Side-chain swaps in a nanobody directed at a DUF1488 domain-containing protein

Target sequence: MALLDPARQKLITVLDFPNPSRSYDASRHCVCFWGYDNSREITFMVDDAMLRNLQPGVGSDERSVLGVFDEFREKVLEIAKKQYVGGPQNRYSIS

Starting nanobody sequence: DVQLQASGGGSVQAGGSLRLSCVASQNISNIISIGWYRQVPGSQRERVALIFGDLPIYAGSVEGRFTISRDNAKNSIYLQMNNLKPEDSAVYYCRANFGRPYWGQGTQVTVSS

The two are predicted to dock like this:
């Protein structure tokens, strides 16, 4: 009785990425993307240097960096789910 | 709290090799990222090599010369550094991200010309 509530476990596991949108932020040198904990929007940021290191030889321009993000999207989203802890924090930098 | 113990630093001549080791006090098989950073005095720590999820990535300056690897059974990562250059001289730090970052003690690498 004391250890786990199935309803709480169900709520803890919900972070969804229903929208493939992403945005390059030149001032922060990162790609922003968004997940949803029910109706609550969570912003994730991955720096462009890390993305470029995933695909050596790729250009440093916005289009090239977004292309790397799109190529590795599934892996990046998997990692974002691991980093997400819930609670009041709604912005995460992935590193 | 997570403890990271780095070792394997030392002095070598340019063109030489060294292997760094880092042992974690917790299981690393489902970690967000784990790898190596380096710092020269007066500069910020820079990323050298990182296992991002299960994907190794390298800074351009070490690509083709350094190889990062992981042994989950020993909770360890390694950095094989070949064809070392004087500009590789730095304190090398192991860093692990379990949701928040943890840092090991540094290990000095000195490459003489």
């Amino acid at each position: 009785m004391a250890l786990l509530d199935p309803a709480r476990q169900k709520l803890i596991t919900v972070l969804d990425f229903p929208n493939p949108s992403r945005s390059y932020d030149a001032s922060r040198h990162c790609v922003c993307f968004w997940g949803y904990d029910n109706s609550r929007e969570i912003t994730f940021m991955v720096d462009d240097a890390m993305l470029r290191n995933l695909q050596p030889g790729v250009g440093s321009d916005e289009r090239s960096v977004l292309g790397v993000f799109d190529e590795f999207r599934e892996k990046v989203l998997e990692i974002a789910k691991k980093q997400y802890v819930g609670g009041p924090q709604n912005r995460y930098s992935i590193s | 709290d997570v403890q990271l113990q780095a070792s394997g630093g030392g002095s070598v001549q340019a063109g030489g090799s060294l292997r760094l080791s880092c042992v974690a006090s917790q299981n690393i098989s489902n970690i967000i990222s784990i790898g190596w950073y380096r710092q020269v005095p007066g500069s910020q720590r820079e990323r050298v090599a990182l296992i991002f999820g299960d994907l190794p990535i390298y800074a351009g300056s070490v690509e083709g010369r350094f190889t990062i690897s992981r042994d989950n059974a020993k909770n360890s990562i390694y950095l094989q550094m070949n064809n070392l250059k004087p500009e590789d001289s730095a304190v090398y730090y192991c860093r692990a991200n379990f949701g928040r970052p943890y840092w090991g003690q540094g290990t000095q690498v000195t490459v003489s010309s």

The site lay mainly on the target's helices, which presented nonpolar M50, L54, F72 and I79 among polar N53, K75, K82 and Q83. A strand contributed I94, followed by the terminal S95. Residues are numbered sequentially along each chain, without an antibody numbering scheme. All structures and outcomes described here were computed, with each design judged at its modelled interface, and none was measured.

The starting nanobody used all three complementarity-determining regions (CDRs). CDR1 met target K82, Q83 and S95, CDR2 lay against the nonpolar residues, and CDR3 also reached target S95. In the framework, binder R47 formed a salt bridge with target D47. Each variant carried one swap and was compared with the working design, the best found up to that point.

1. The first swap, F52→I, replaced a CDR2 ring that packed against target M50, I79 and I94. It was predicted to be severely damaging. The variant could not be placed on the target with confidence. Isoleucine is also hydrophobic, so the size and flat shape of phenylalanine probably mattered for spanning this patch.

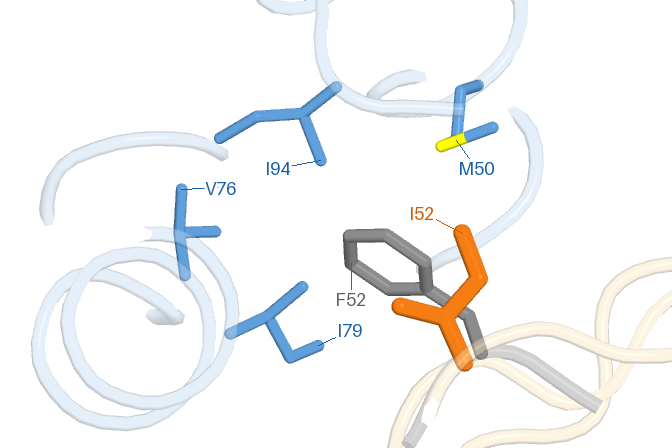
F52→I laid onto the earlier pose near target M50, V76, I79 and I94, with the old side chain gray, the new one orange and target residues blue. Each close-up shows one of several predicted models, with close polar atoms joined by dashes; some don't hold up in repeat predictions, and the text doesn't count them.

2. L50→W enlarged a CDR2 residue that only grazed target M50. The prediction was that this would be damaging. Tryptophan packed against target M50 and N53, but binder N30 and I32 both lost their hold on target K82. The bulky ring may have gained its local contacts at the expense of the CDR1 fit.

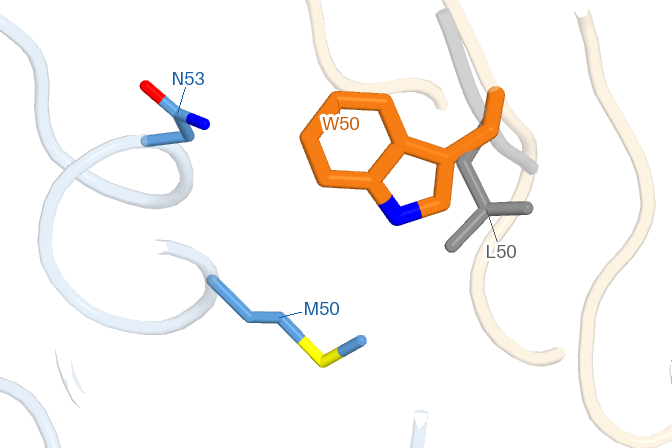
L50→W beside target M50 and N53.

3. In CDR3, R95 hydrogen-bonded to target S95, including its backbone. R95→K kept the positive charge and was predicted to be highly damaging. Lysine hardly reached the serine, and the bond from binder N30 to target K82 also disappeared. Its single amino group probably could not reproduce the reach and bonding geometry of arginine's guanidinium group.

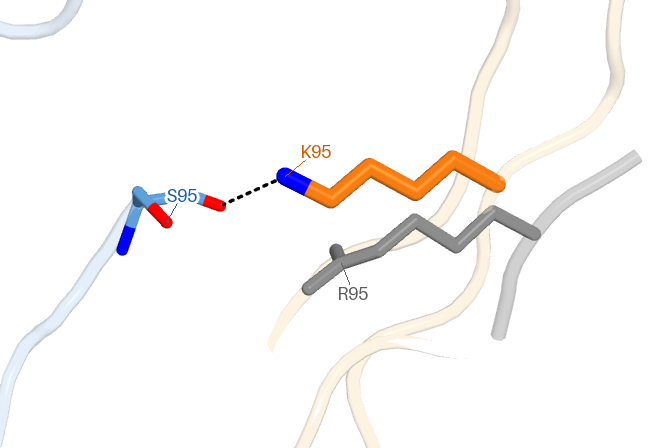
R95→K beside target S95.

4. I32→V removed one carbon from a CDR1 side chain resting on target K82 and Q83. This was predicted to be advantageous, and the variant became the working design. Valine kept both partners, while binder N97 and the backbone of G99 gained hydrogen bonds to target Q83. The shorter side chain may have let CDR3 settle closer.

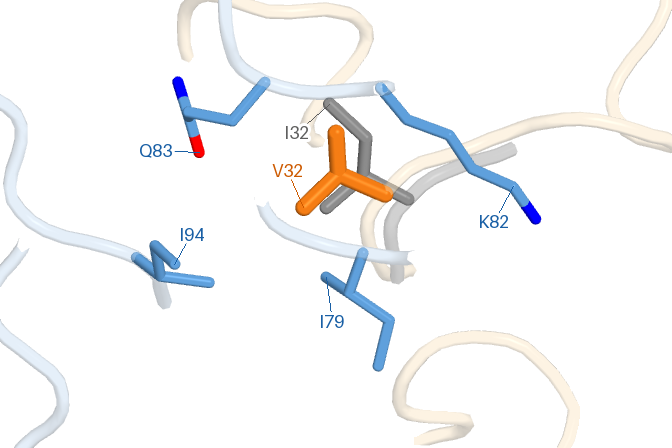
I32→V among target I79, K82, Q83 and I94.

5. F98→Y added a hydroxyl to a CDR3 ring that had no consistent contact with the target. The swap was predicted to be strongly damaging. Tyrosine found no partner either. Binder V32 and F52 gained packing, but the bonds from binder N30 to target K82 and from binder G99 to target Q83 were lost, as was binder L55's contact with target L54. The contacts did not explain how the hydroxyl caused this.

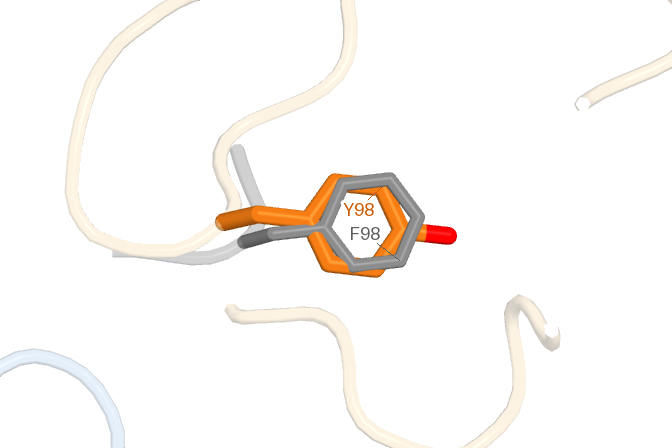
F98→Y, with no target residue near enough to be drawn.

6. The CDR1 residue N30 hydrogen-bonded to target K82, and N30→G removed its side chain. A damaging effect was predicted. Glycine merely brushed target Q83, and the nanobody shifted, with V32 leaving target K82 and Q83 for I79 and I94. Binder Y37 gained a bond to target N53, while binder S33 lost its bond to target S95. The asparagine had probably helped to hold the earlier pose.

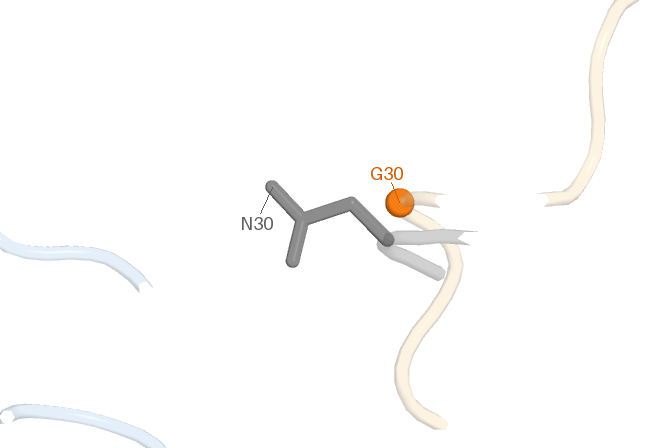
N30→G, with the old binder laid onto the new pose and no target residue near enough to be drawn.

7. L55→I moved the branch point of a CDR2 side chain that packed against target L54, F72 and K75. Despite the unchanged size, it was predicted to be very damaging. Isoleucine retained the same partners, although binder G99 lost its bond to target Q83. Branching next to the backbone may have strained the loop, but the contacts alone hardly accounted for so large an effect.

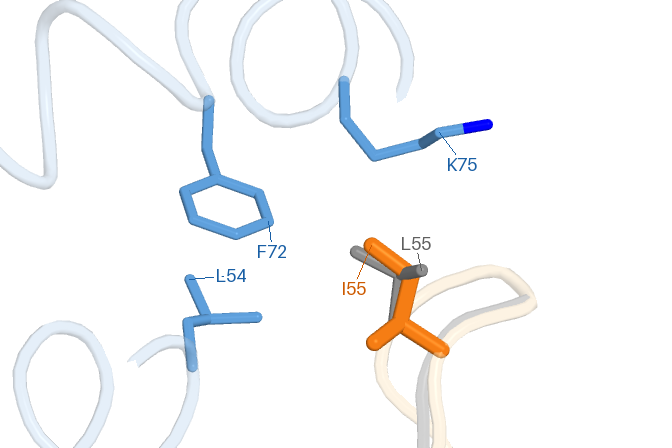
L55→I against target L54, F72 and K75.

8. G99→T placed a side chain on a CDR3 residue whose backbone bonded to target Q83. The result was predicted to be severely damaging. Threonine instead packed on target V85 and made a backbone bond to target Q89. Binder N30 and V32 lost target K82, and binder L55 lost target F72, although V32 and F52 gained packing elsewhere. Glycine's flexibility may have been needed for the previous loop arrangement.

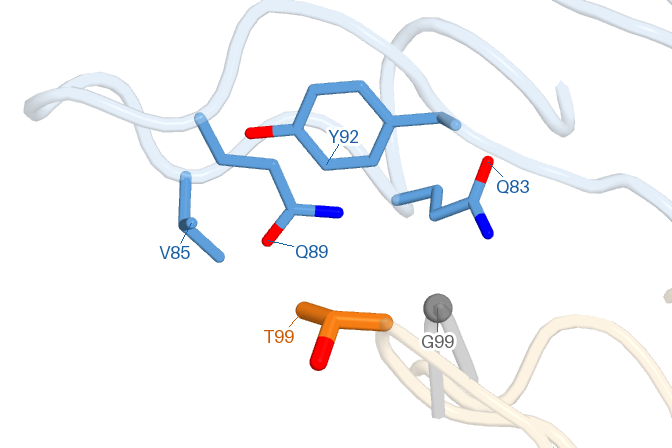
G99→T near target Q83, V85, Q89 and Y92, with the old binder laid onto the new pose.

9. In CDR1, I31 made only glancing contact with target K82. Its swap for an isomer, I31→L, was predicted to be highly damaging. Leucine had no lasting target contact, and the pose changed. Binder N30 lost its bond to target K82, and binder V32 moved from target K82 and Q83 to M50, I79 and I94. Isoleucine had perhaps served mainly to shape the loop.

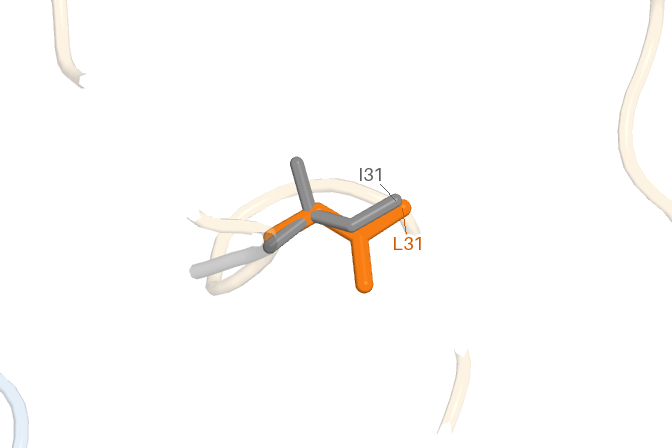
I31→L, with the old binder laid onto the new pose and no target residue near enough to be drawn.

10. L50→P altered the CDR2 leucine, which now lightly touched target M50 and S95. Proline was predicted to be strongly damaging, and no reliable pose emerged. It restricts the backbone and lacks an amide hydrogen, so it may have distorted the strand leading into the CDR2 turn.

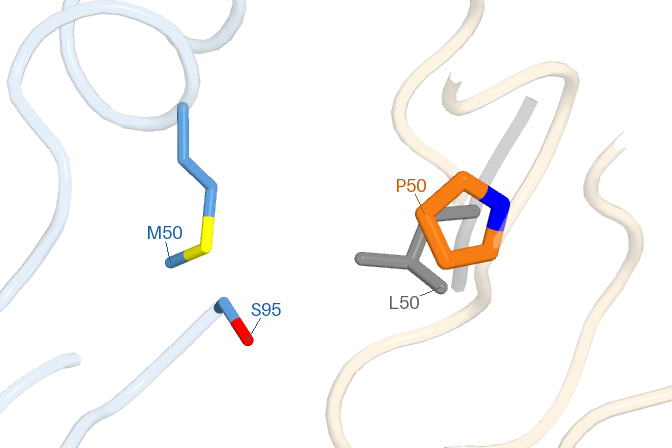
L50→P near target M50 and S95.

11. N30→Q lengthened the CDR1 amide that bonded to target K82 by one methylene group. This was predicted to be very damaging. Glutamine made no persistent contact, binder L55 left target L54, and binder G99 lost its bond to target Q83. Together with the glycine variant, this suggested that the pose needed an amide at asparagine's particular reach.

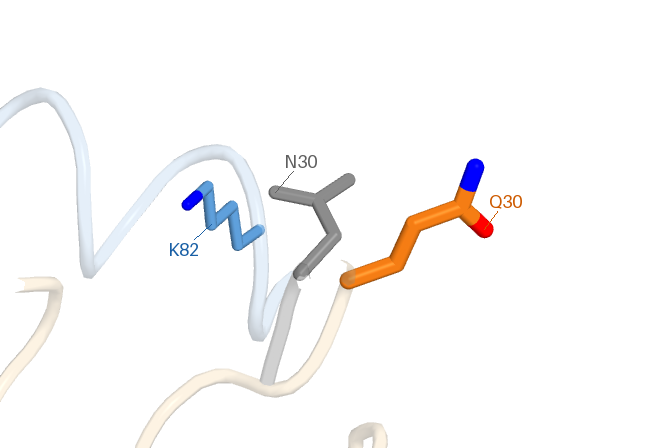
N30→Q beside target K82.

12. G53→A added a methyl group in CDR2, where glycine just skimmed target I79. Small as it was, the addition was predicted to be severely damaging, and the model yielded no trustworthy placement. There may have been no room against the target helix, or the turn may have required backbone angles that favor glycine.

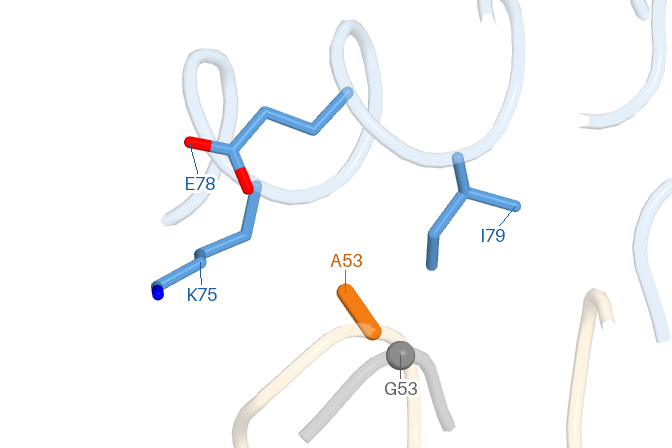
G53→A near target K75, E78 and I79.

13. S33→M replaced a small polar CDR1 residue, hydrogen-bonded to the backbone of target S95, with a long nonpolar one. The swap was predicted to be advantageous and joined V32 in the working design. The pose shifted, with methionine packing against target M50, N53 and L54. Binder V32 moved from target K82 and Q83 onto M50, I79 and I94, and binder N30 released target K82. A similar move by V32 had accompanied damaging swaps, so the benefit probably came from methionine covering more of the nonpolar surface.

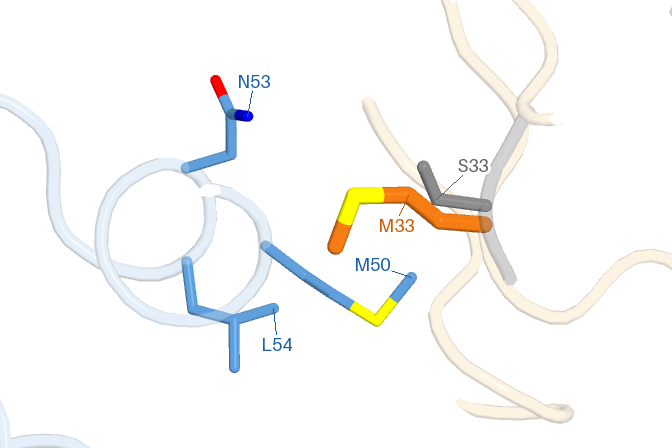
S33→M against target M50, N53 and L54, with the old binder laid onto the new pose.

14. In the new pose, binder L50 packed against target N53. L50→K introduced a charge there and was predicted to be highly damaging. Lysine hydrogen-bonded to target N53, including its backbone, but binder M33 lost its packing on that residue. Binder R47 also lost a bond to the backbone of target L54, and binder I57 left target F72. Like tryptophan, lysine seemed to gain local contacts while disturbing the wider fit.

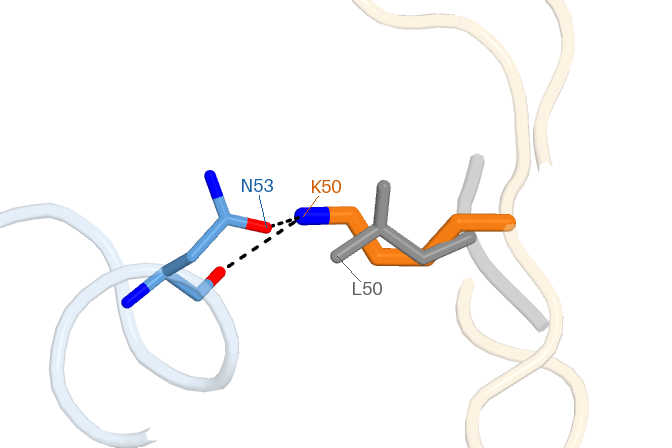
L50→K beside target N53.

15. F98→Y was repeated with M33 present, the CDR3 phenylalanine still lacking any regular target contact. This time it was predicted to be tolerated, with no clear gain, and the working design kept phenylalanine. Tyrosine again had no steady partner. The earlier penalty had apparently depended on the surrounding sequence and pose.

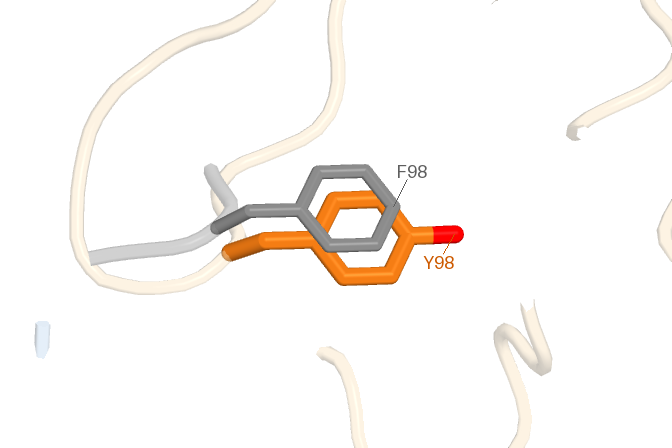
F98→Y in the design carrying M33, with no target residue near enough to be drawn.

16. P56→T changed a CDR2 proline that had no stable contact with the target. The prediction classed it as damaging. Threonine likewise stayed clear, while binder I57 gained packing on target L54 and binder V32 lost target M50. Proline's rigidity may have helped to position the neighboring L55 and I57.

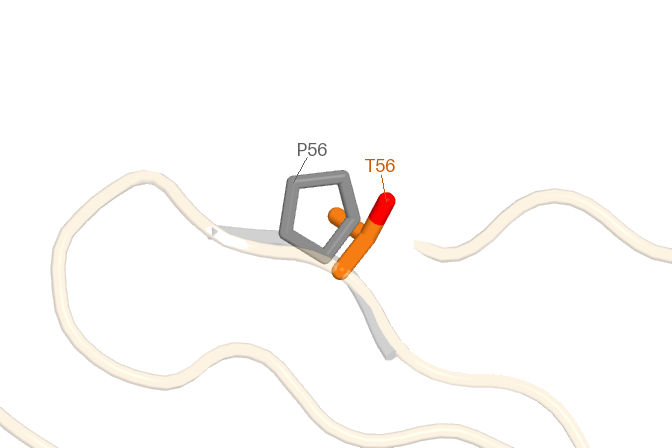
P56→T, with no target residue near enough to be drawn.

17. G53→F put an aromatic ring on the CDR2 glycine that lay in faint contact with target I79. It was predicted to be strongly damaging. The ring packed on target E78 and I79, but the pose shifted. Binder V32 lost target M50 and I94, and binder Y37 lost its bond to target N53. As with alanine, a side chain here seemed incompatible with a close fit of the turn.

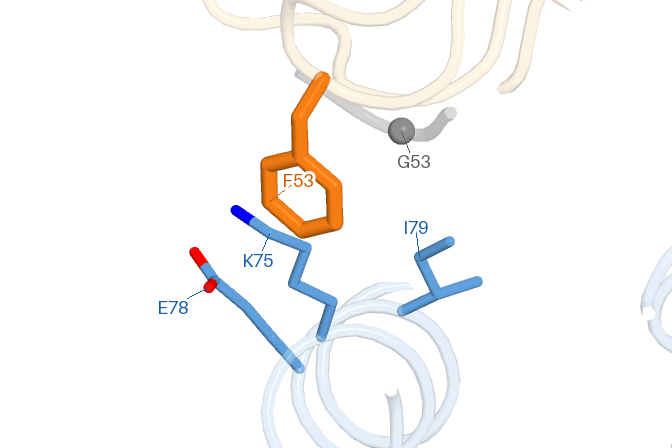
G53→F near target K75, E78 and I79.

The best design overall carried I32→V and S33→M. It was predicted to be far better than the starting nanobody, and its interface was modelled with confidence.

Final nanobody sequence: DVQLQASGGGSVQAGGSLRLSCVASQNISNIVMIGWYRQVPGSQRERVALIFGDLPIYAGSVEGRFTISRDNAKNSIYLQMNNLKPEDSAVYYCRANFGRPYWGQGTQVTVSS

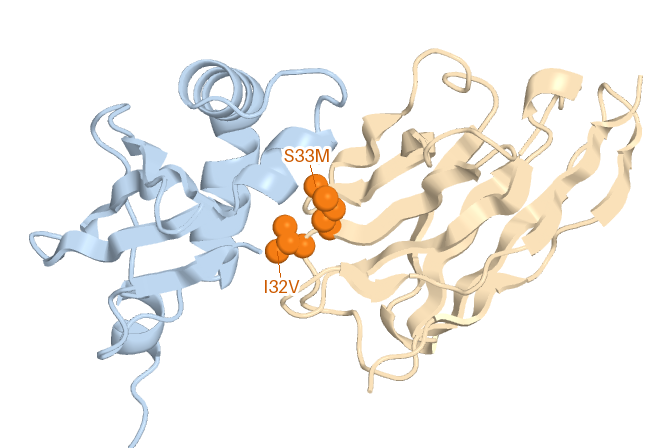
The final complex, with the target pale blue, the binder pale orange and the side chains that differ from the start as orange spheres.

For this target, the predictions favored nonpolar side chains closely fitted to the helical surface. Binder position 32 suited a compact valine against target M50, I79 and I94, and position 33 a long, flexible methionine against target M50, N53 and L54. Position 52 favored an aromatic ring, which in the final model spanned target M50, L54, K75, V76 and I79. Leucine was preferred at binder position 55, against target F72 and K75, and at position 50, against target N53.

Several other contacts completed the final model but were not tested by swaps. Binder Y37 bonded to target N53, and binder R47 bonded to the backbone of target L54 and packed on target P56. Binder I57 met target F72, and binder N97 met target S95. Binder D54 formed a salt bridge with target K75, though it lay near the like charge of target E78.

The predictions argued against adding a side chain at binder G53, replacing binder P56 with threonine, and putting bulk, charge or proline at binder position 50. They also favored keeping binder N30, I31, R95 and G99, although these were examined only before M33 changed the pose. Chemically similar replacements were often costly, and new contacts were favored only when the rest of the interface fitted around them.